Mutations in a minibinder against a Bacillaceae DUF3168 protein

The starting design was a 69-residue minibinder, built from strands and a helix, that had no well-defined position on its target, a DUF3168 domain-containing protein from Bacillaceae. All structures and binding outcomes here are computed predictions, and none comes from an assay.

Target sequence: MKGKEGDSLLETDLVNYLKTYQPLNDLIAGRIYPGVLPENGTKPAVAYNEVSAPGHHDIDVSFPRFQFSCFSPKYIEAKQVRKEIENALKRFRGMMGNTRVIQGVVAGKYELYENDTKLHNAIIDIKIIYWE

Starting binder: NRKYERGDTVVYLIDKEDLTKDLIRRILKRYGHDGYLEDDIVYVDNDDVYFEKLDDDLYMLKLKKRKRQ

Structure prediction before any mutation:
């Protein structure tokens, strides 16, 4: 059966796609988490959240913005993880599970150092244009 | 510039270098809308046209085909 499987979310399909992208998983072994990282978890790892969902429109195309925070105690490794997320999503089009994606778009890149946890945080924002 | 279409919905992804007043006017007219581009904003008198800057070099124009009343 094709279509929106009832309540399936783009977010779920997006994360499942990233878990199948081998260059990323060579670095993080599927350690992609909603919102925050598990306490004392293995690094490198990625936390993601939706930064904005555009207001409702009468048109069945949406372009939510997701933020991926790529954590590592090693600066270069954090940036390597972010690069593989970029490689997986930049200009992507096709199916992510049941979601038809028109295009992934890089919306911004940032870098922070998390003093409390001693982790580098390489951040990338991606807009995913897709058919609802 | 790429066009995507499903049912009554049309989406154009427009590179900044190709974004012109003439292009926007032609697209809008093609699908029954009266409008124009000014200062990176598309002006129309309805809720069926959306224009967004996706990044520094890429814009999206999405619209519904407008039928004659």
């Amino acid at each position: 059966m094709k279509g929106k499987e009832g309540d399936s979310l783009l977010e779920t399909d997006l994360v499942n796609y990233l878990k199948t992208y081998q260059p990323l998983n060579d670095l993080i072994a599927g350690r992609i988490y909603p919102g925050v990282l598990p306490e004392n978890g293995t690094k490198p790892a990625v936390a993601y959240n939706e930064v904005s969902a555009p207001g409702h429109h009468d048109i069945d195309v949406s372009f939510p913005r997701f933020q991926f925070s790529c954590f590592s105690p090693k600066y270069i490794e954090a940036k390597q993880v972010r690069k593989e997320i970029e490689n997986a999503l930049k200009r992507f089009r096709g199916m992510m599970g049941n979601t038809r994606v028109i295009q992934g778009v890089v919306a911004g890149k940032y870098e922070l150092y998390e003093n409390d946890t001693k982790l580098h945080n390489a951040i990338i924002d991606i807009k995913i244009i897709y058919w609802e | 510039n790429r066009k995507y279409e499903r049912g009554d919905t049309v989406v154009y992804l427009i590179d900044k270098e190709d974004l012109t007043k003439d292009l926007i006017r032609r697209i809008l007219k093609r699908y029954g809308h009266d409008g124009y581009l000014e200062d990176d904003i598309v002006y129309v008198d309805n809720d069926d046209v959306y224009f967004e800057k996706l990044d520094d070099d890429l814009y999206m124009l999405k619209l519904k085909k407008r039928k004659r009343q």

Each mutant was made from the incumbent, the best design up to that point. All mutations were in the binder.

1. The V11L, L13A and L54D changes seemed to hurt predicted binding. Neither design could be placed reliably, so contacts offered no explanation. Two strand leucines were replaced, one by a charged residue, and the loss of hydrophobic surface may have mattered.

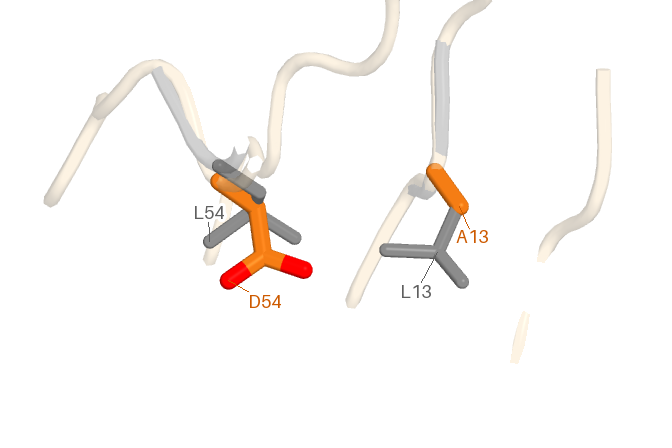
L54D and L13A, with the old binder laid onto the new pose, old side chains gray and new ones orange; target residues, blue in close-ups, are too distant to appear. Only one of the repeated predictions is pictured each time, with dashes for its possible hydrogen bonds; the text goes by what most predictions agree on, which may be fewer bonds.

2. R6G gave a binder predicted to be poorer than the incumbent. The complex remained ill-defined, leaving the cause open, although glycine both removes the side chain and tends to destabilize a strand.

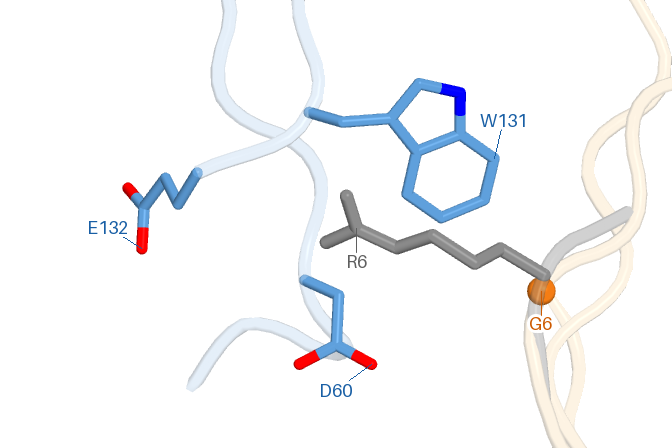
R6G with target D60, W131 and E132.

3. Compared with the incumbent, the binder carrying R2D, Y4F and E38K showed essentially no change in predicted affinity. Contacts did emerge on its first strand: D2 formed a salt bridge with target R93, and F4 lay against target R93 and I102. Binder K38 found no lasting partner. Despite the complementary chemistry, the starting design stayed the incumbent.

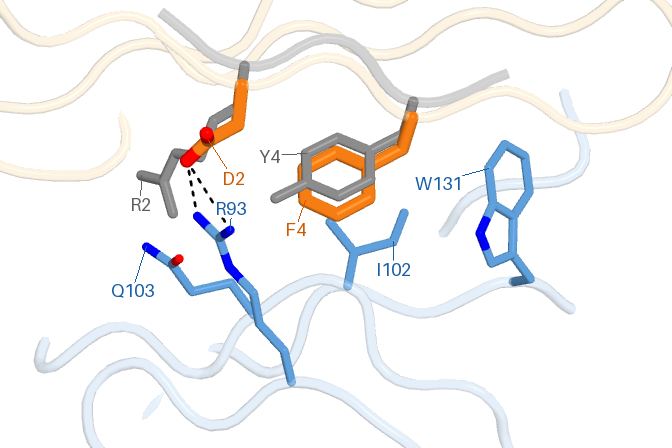
Y4F and R2D with target R93, I102, Q103 and W131.

4. The R2Q change seemed to do nothing for predicted binding. Removing this positive charge from the first strand left the binder's placement uncertain.

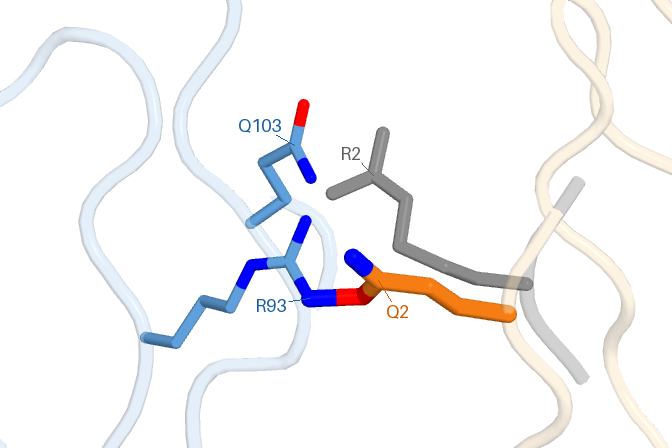
R2Q with target R93 and Q103.

5. K62A gave a binder predicted to be better than the incumbent, and it was carried forward. The complex now had a defined arrangement, with A62 on the binder's sixth strand resting against target I59. A methyl group plausibly suited that hydrophobic loop residue better than a long, charged lysine did.

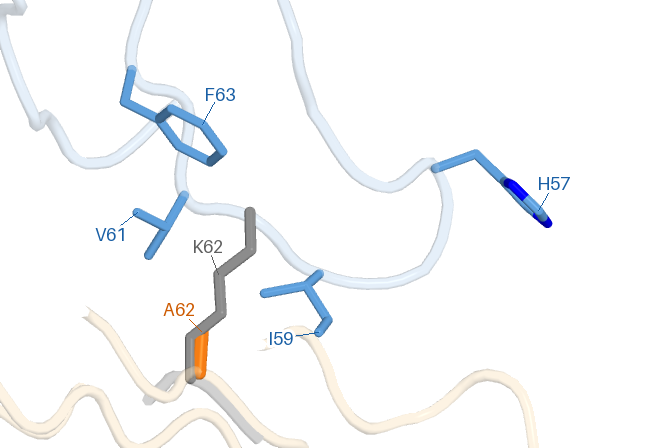
K62A with target H57, I59, V61 and F63.

6. Against the new incumbent, the binder carrying L13S, L63V and K64R showed a loss of predicted affinity. Binder L13 had packed against target Q103 and I129, while K64 had leaned on target I59 and L63 had grazed it. The mutant lost its defined placement. Putting a small, polar serine at a packing position was a plausible cause, but it was not tested alone.

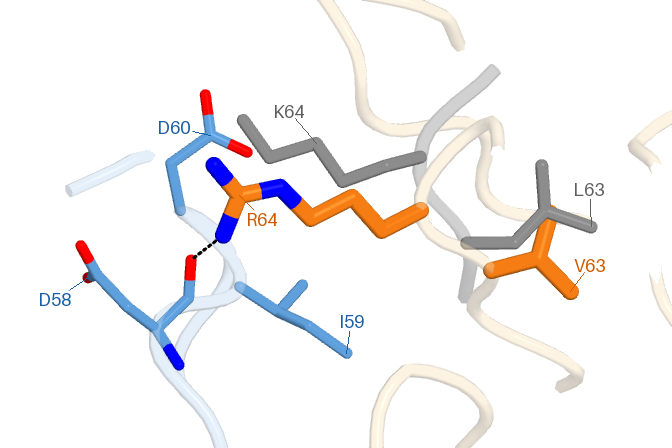
K64R and L63V with target D58, I59 and D60.

7. The Y4D, D55F and M60Y changes seemed to hurt predicted binding badly. The original side chains had met target I102, V105 and F63, respectively, and no reliable complex remained. A carboxylate beside isoleucine would be unfavorable, and the new rings may have crowded their sites, but the blame could not be divided.

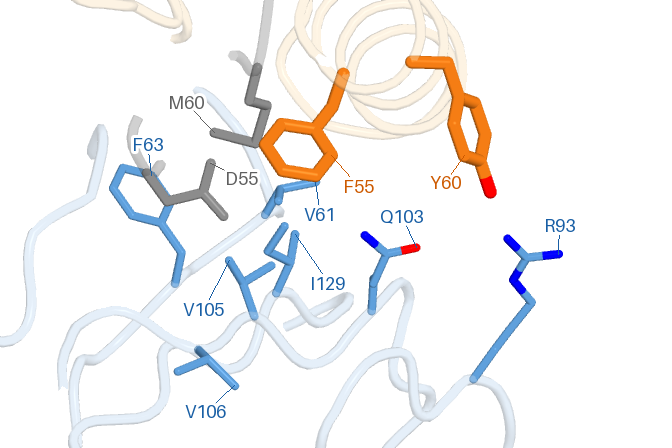
D55F and M60Y, laid onto the earlier design's pose, with target residues including F63, V105, V106 and I129.

8. E5L gave a binder predicted to be on par with the incumbent. Glutamate and leucine alike only brushed target W131, so the added hydrophobic surface probably had little to bury itself against.

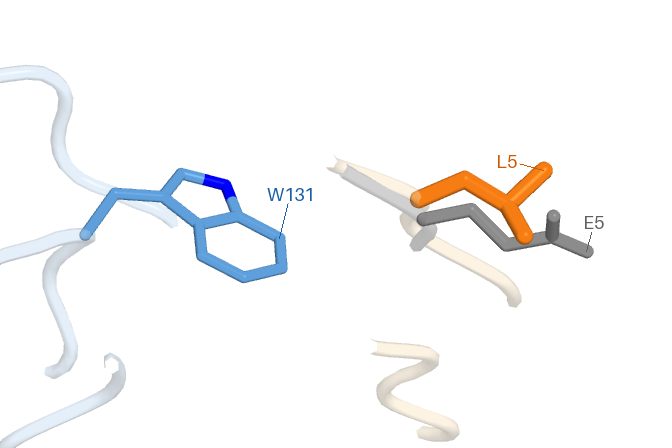
E5L with target W131.

9. Relative to the incumbent, the binder carrying D48G, K53Y and L54P showed about the same predicted affinity. G48 removed a negative charge near target D58, and binder D47 gained a hydrogen bond to target H56. On the fifth strand, however, P54 gave up leucine's packing against target V105 and I129 and its backbone hydrogen bond to target K127. Position 53 lost a glancing contact with that lysine, and binder D55 came away from target V105. Gains and losses may have cancelled.

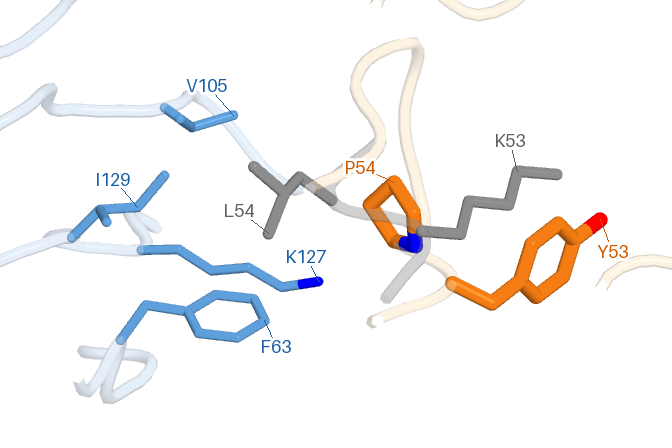
L54P and K53Y with target F63, V105, K127 and I129.

10. The Y4K, R6F and Y50F changes seemed to weaken predicted binding. Binder R6 had formed a salt bridge with target D60, lain against W131 and hydrogen-bonded to the backbone of E132. Binder Y4 had covered target I102, and Y50 had met target H56 and F63. The mutant could not be placed with confidence. Phenylalanine cannot replace arginine's polar bonds, though the other mutations may also have contributed.

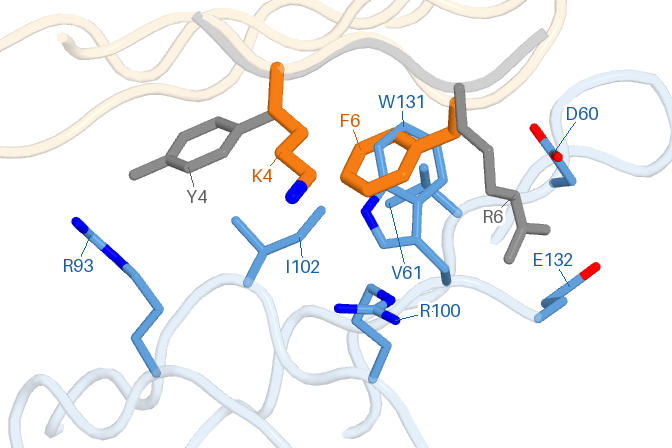
R6F and Y4K, laid onto the earlier design's pose, with target residues including D60, R93, I102, W131 and E132.

11. Compared with the incumbent, the binder carrying Y4F, Y50F and K67P showed a gain in predicted affinity, and all three were kept. F4 retained target I102 and added R93, while F50 added target I59 to H56 and F63. Binder position 67 stayed out of steady contact, and binder R2 came near the like charge of target R93. Shedding the hydroxyls may have suited these largely nonpolar sites, but neither mutation was isolated, and each had appeared in a mutant that brought no gain.

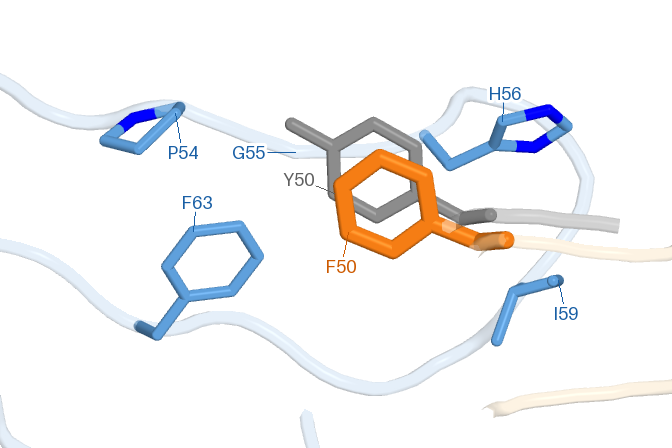
Y50F with target P54, G55, H56, I59 and F63.

12. The E5K change seemed to make no difference to predicted binding. Lysine merely skimmed target W131, as glutamate and leucine had. Binder R2 was no longer close to target R93, with no evident benefit.

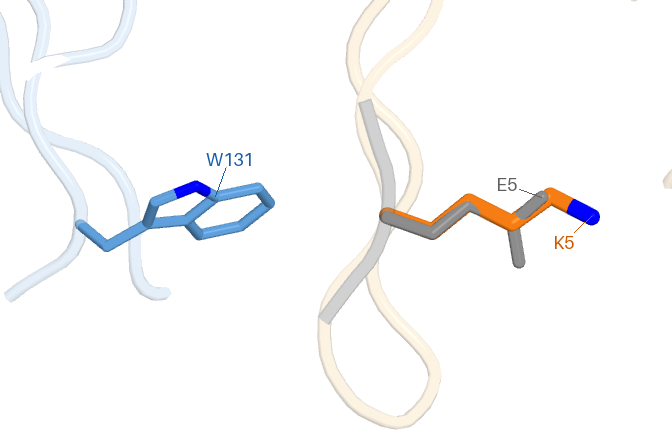
E5K with target W131.

13. R2L, R6F and V49I gave a binder predicted to be poorer than the incumbent. F6 still lay against target W131 but lost the salt bridge to D60 and the hydrogen bond to the E132 backbone, and binder D8 now sat near target D60. L2 removed the like charge beside target R93 but forfeited a hydrogen bond to target Q103, while I49 stayed peripheral. The lost polar bonds were the likeliest cause, consistent with the decline in every mutant lacking R6.

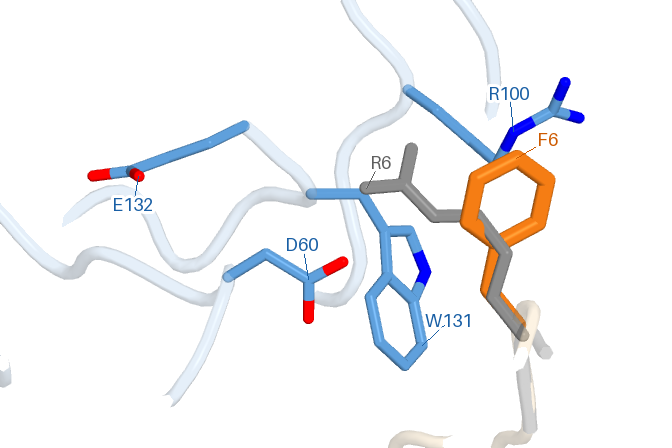
R6F with target D60, R100, W131 and E132.

14. Against the incumbent, the binder carrying D18E, D48G and F50V showed higher predicted affinity and took its place. G48 again removed the carboxylate near target D58, this time with binder L54 intact. The smaller V50 released target H56 but held I59 and F63, and binder E52 gained a salt bridge to target K127. Position 18 had no steady partner before or after. Better charge matching may explain the gain, though no single mutation could be credited.

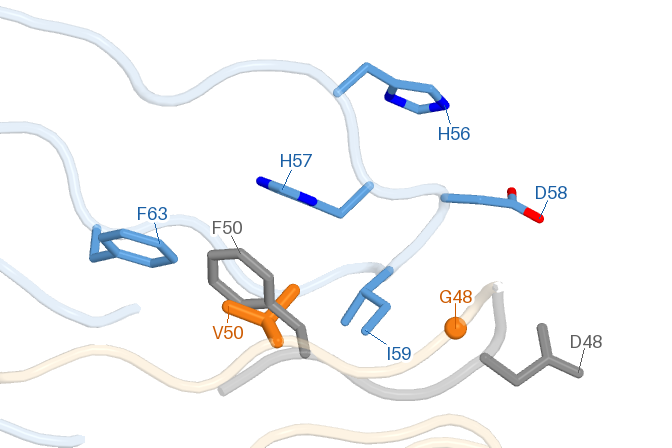
F50V and D48G with target H56, H57, D58, I59 and F63.

15. The K21P change seemed to leave predicted binding where it was. Neither residue at this helix position engaged the target steadily. Binder A62 settled more firmly against target I59, but the incumbent stood.

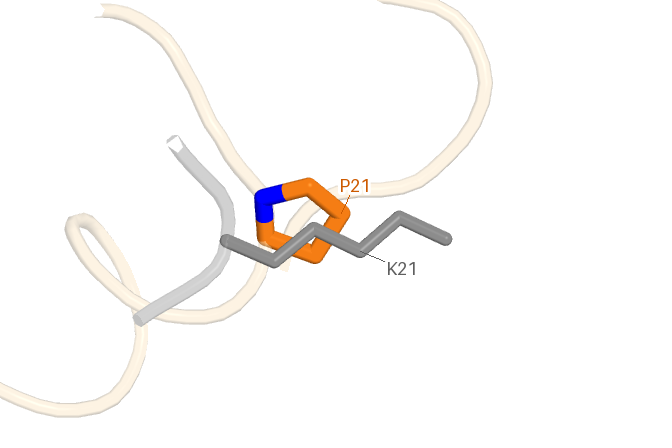
K21P, with no target residue near enough to be drawn.

16. R2W, T9N and A62W gave a binder predicted to be far poorer than the incumbent. Binder T9 had hydrogen-bonded to target D60 and packed against W131, R2 had been near target R93, and A62 had lightly touched target I59. The defined complex disappeared. Tryptophan may have been too large where alanine had outdone lysine, although the other mutations could also have been responsible.

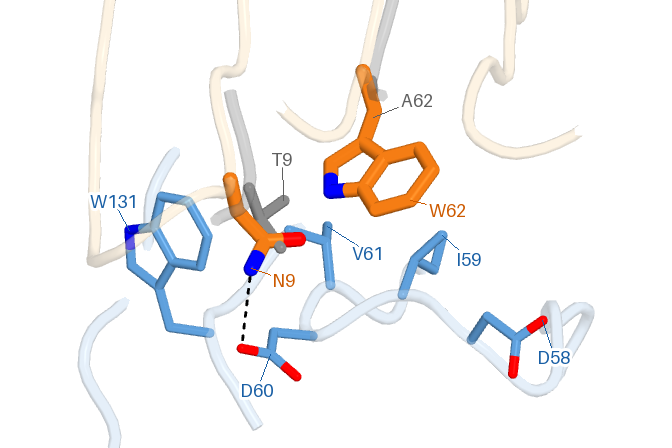
T9N and A62W with target D58, I59, D60, V61 and W131.

17. Compared with the incumbent, the binder carrying D55N showed a large gain in predicted affinity and was kept. N55, on the fifth strand, preserved the packing against target V105 and added a hydrogen bond to the backbone of target V106. Asparagine is nearly the same size as aspartate but is neutral and can donate hydrogen bonds, so it probably satisfied the backbone while costing less to remove from water.

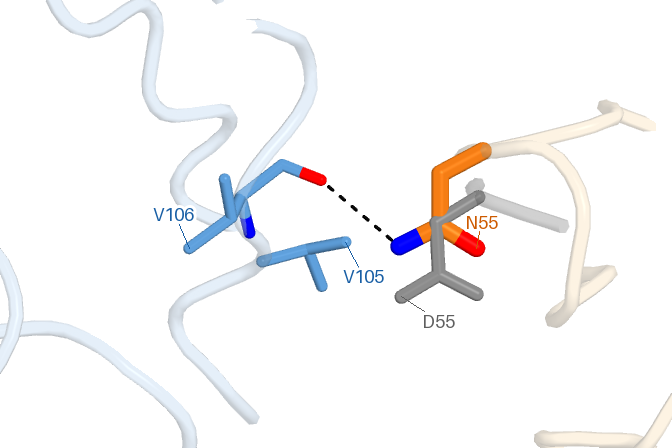
D55N with target V105 and V106.

That last mutant was the best design overall, with a confidently modelled interface and far better predicted binding than the start. It carried Y4F, D18E, D48G, Y50V (by way of phenylalanine), D55N, K62A and K67P.

Final binder: NRKFERGDTVVYLIDKEELTKDLIRRILKRYGHDGYLEDDIVYVDNDGVVFEKLNDDLYMLALKKRPRQ

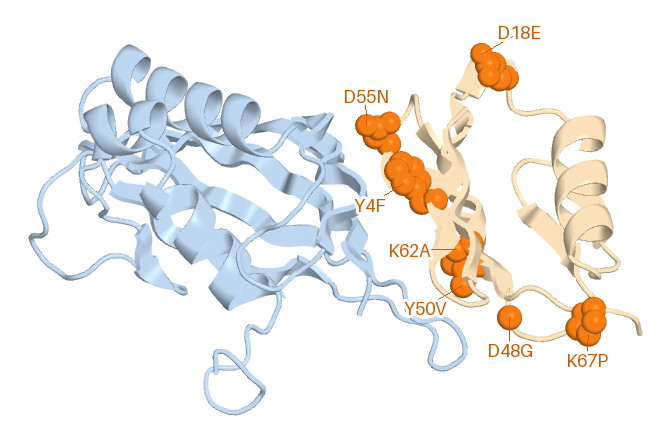
The final complex, with the target pale blue, the binder pale orange and side chains that differ from the start as orange spheres.

The predictions favored a binder that covered the target's hydrophobic strands and nearby loops with nonpolar side chains. Binder F4 and V11 lay over target I102, V50 and M60 over target F63, and L54 and L58 over target V105, with L13 against target Q103. Polar bonds complemented this packing. Binder R6, T9 and K64 engaged target D60, while E52 and the backbone at positions 53 and 54 held target K127. Single mutations gave the clearest support to arginine at binder position 6, a small alanine at 62 and a neutral amide at 55. Removing the acid at 48 had support only in combination, and positions 5 and 21 tolerated what was tried.

The predictions argued against replacing R6, placing a long or bulky residue at 62, or leaving a carboxylate at 55. Less certainly, since those mutations came in groups, they also disfavored charged or small polar residues at packing positions 4 and 13.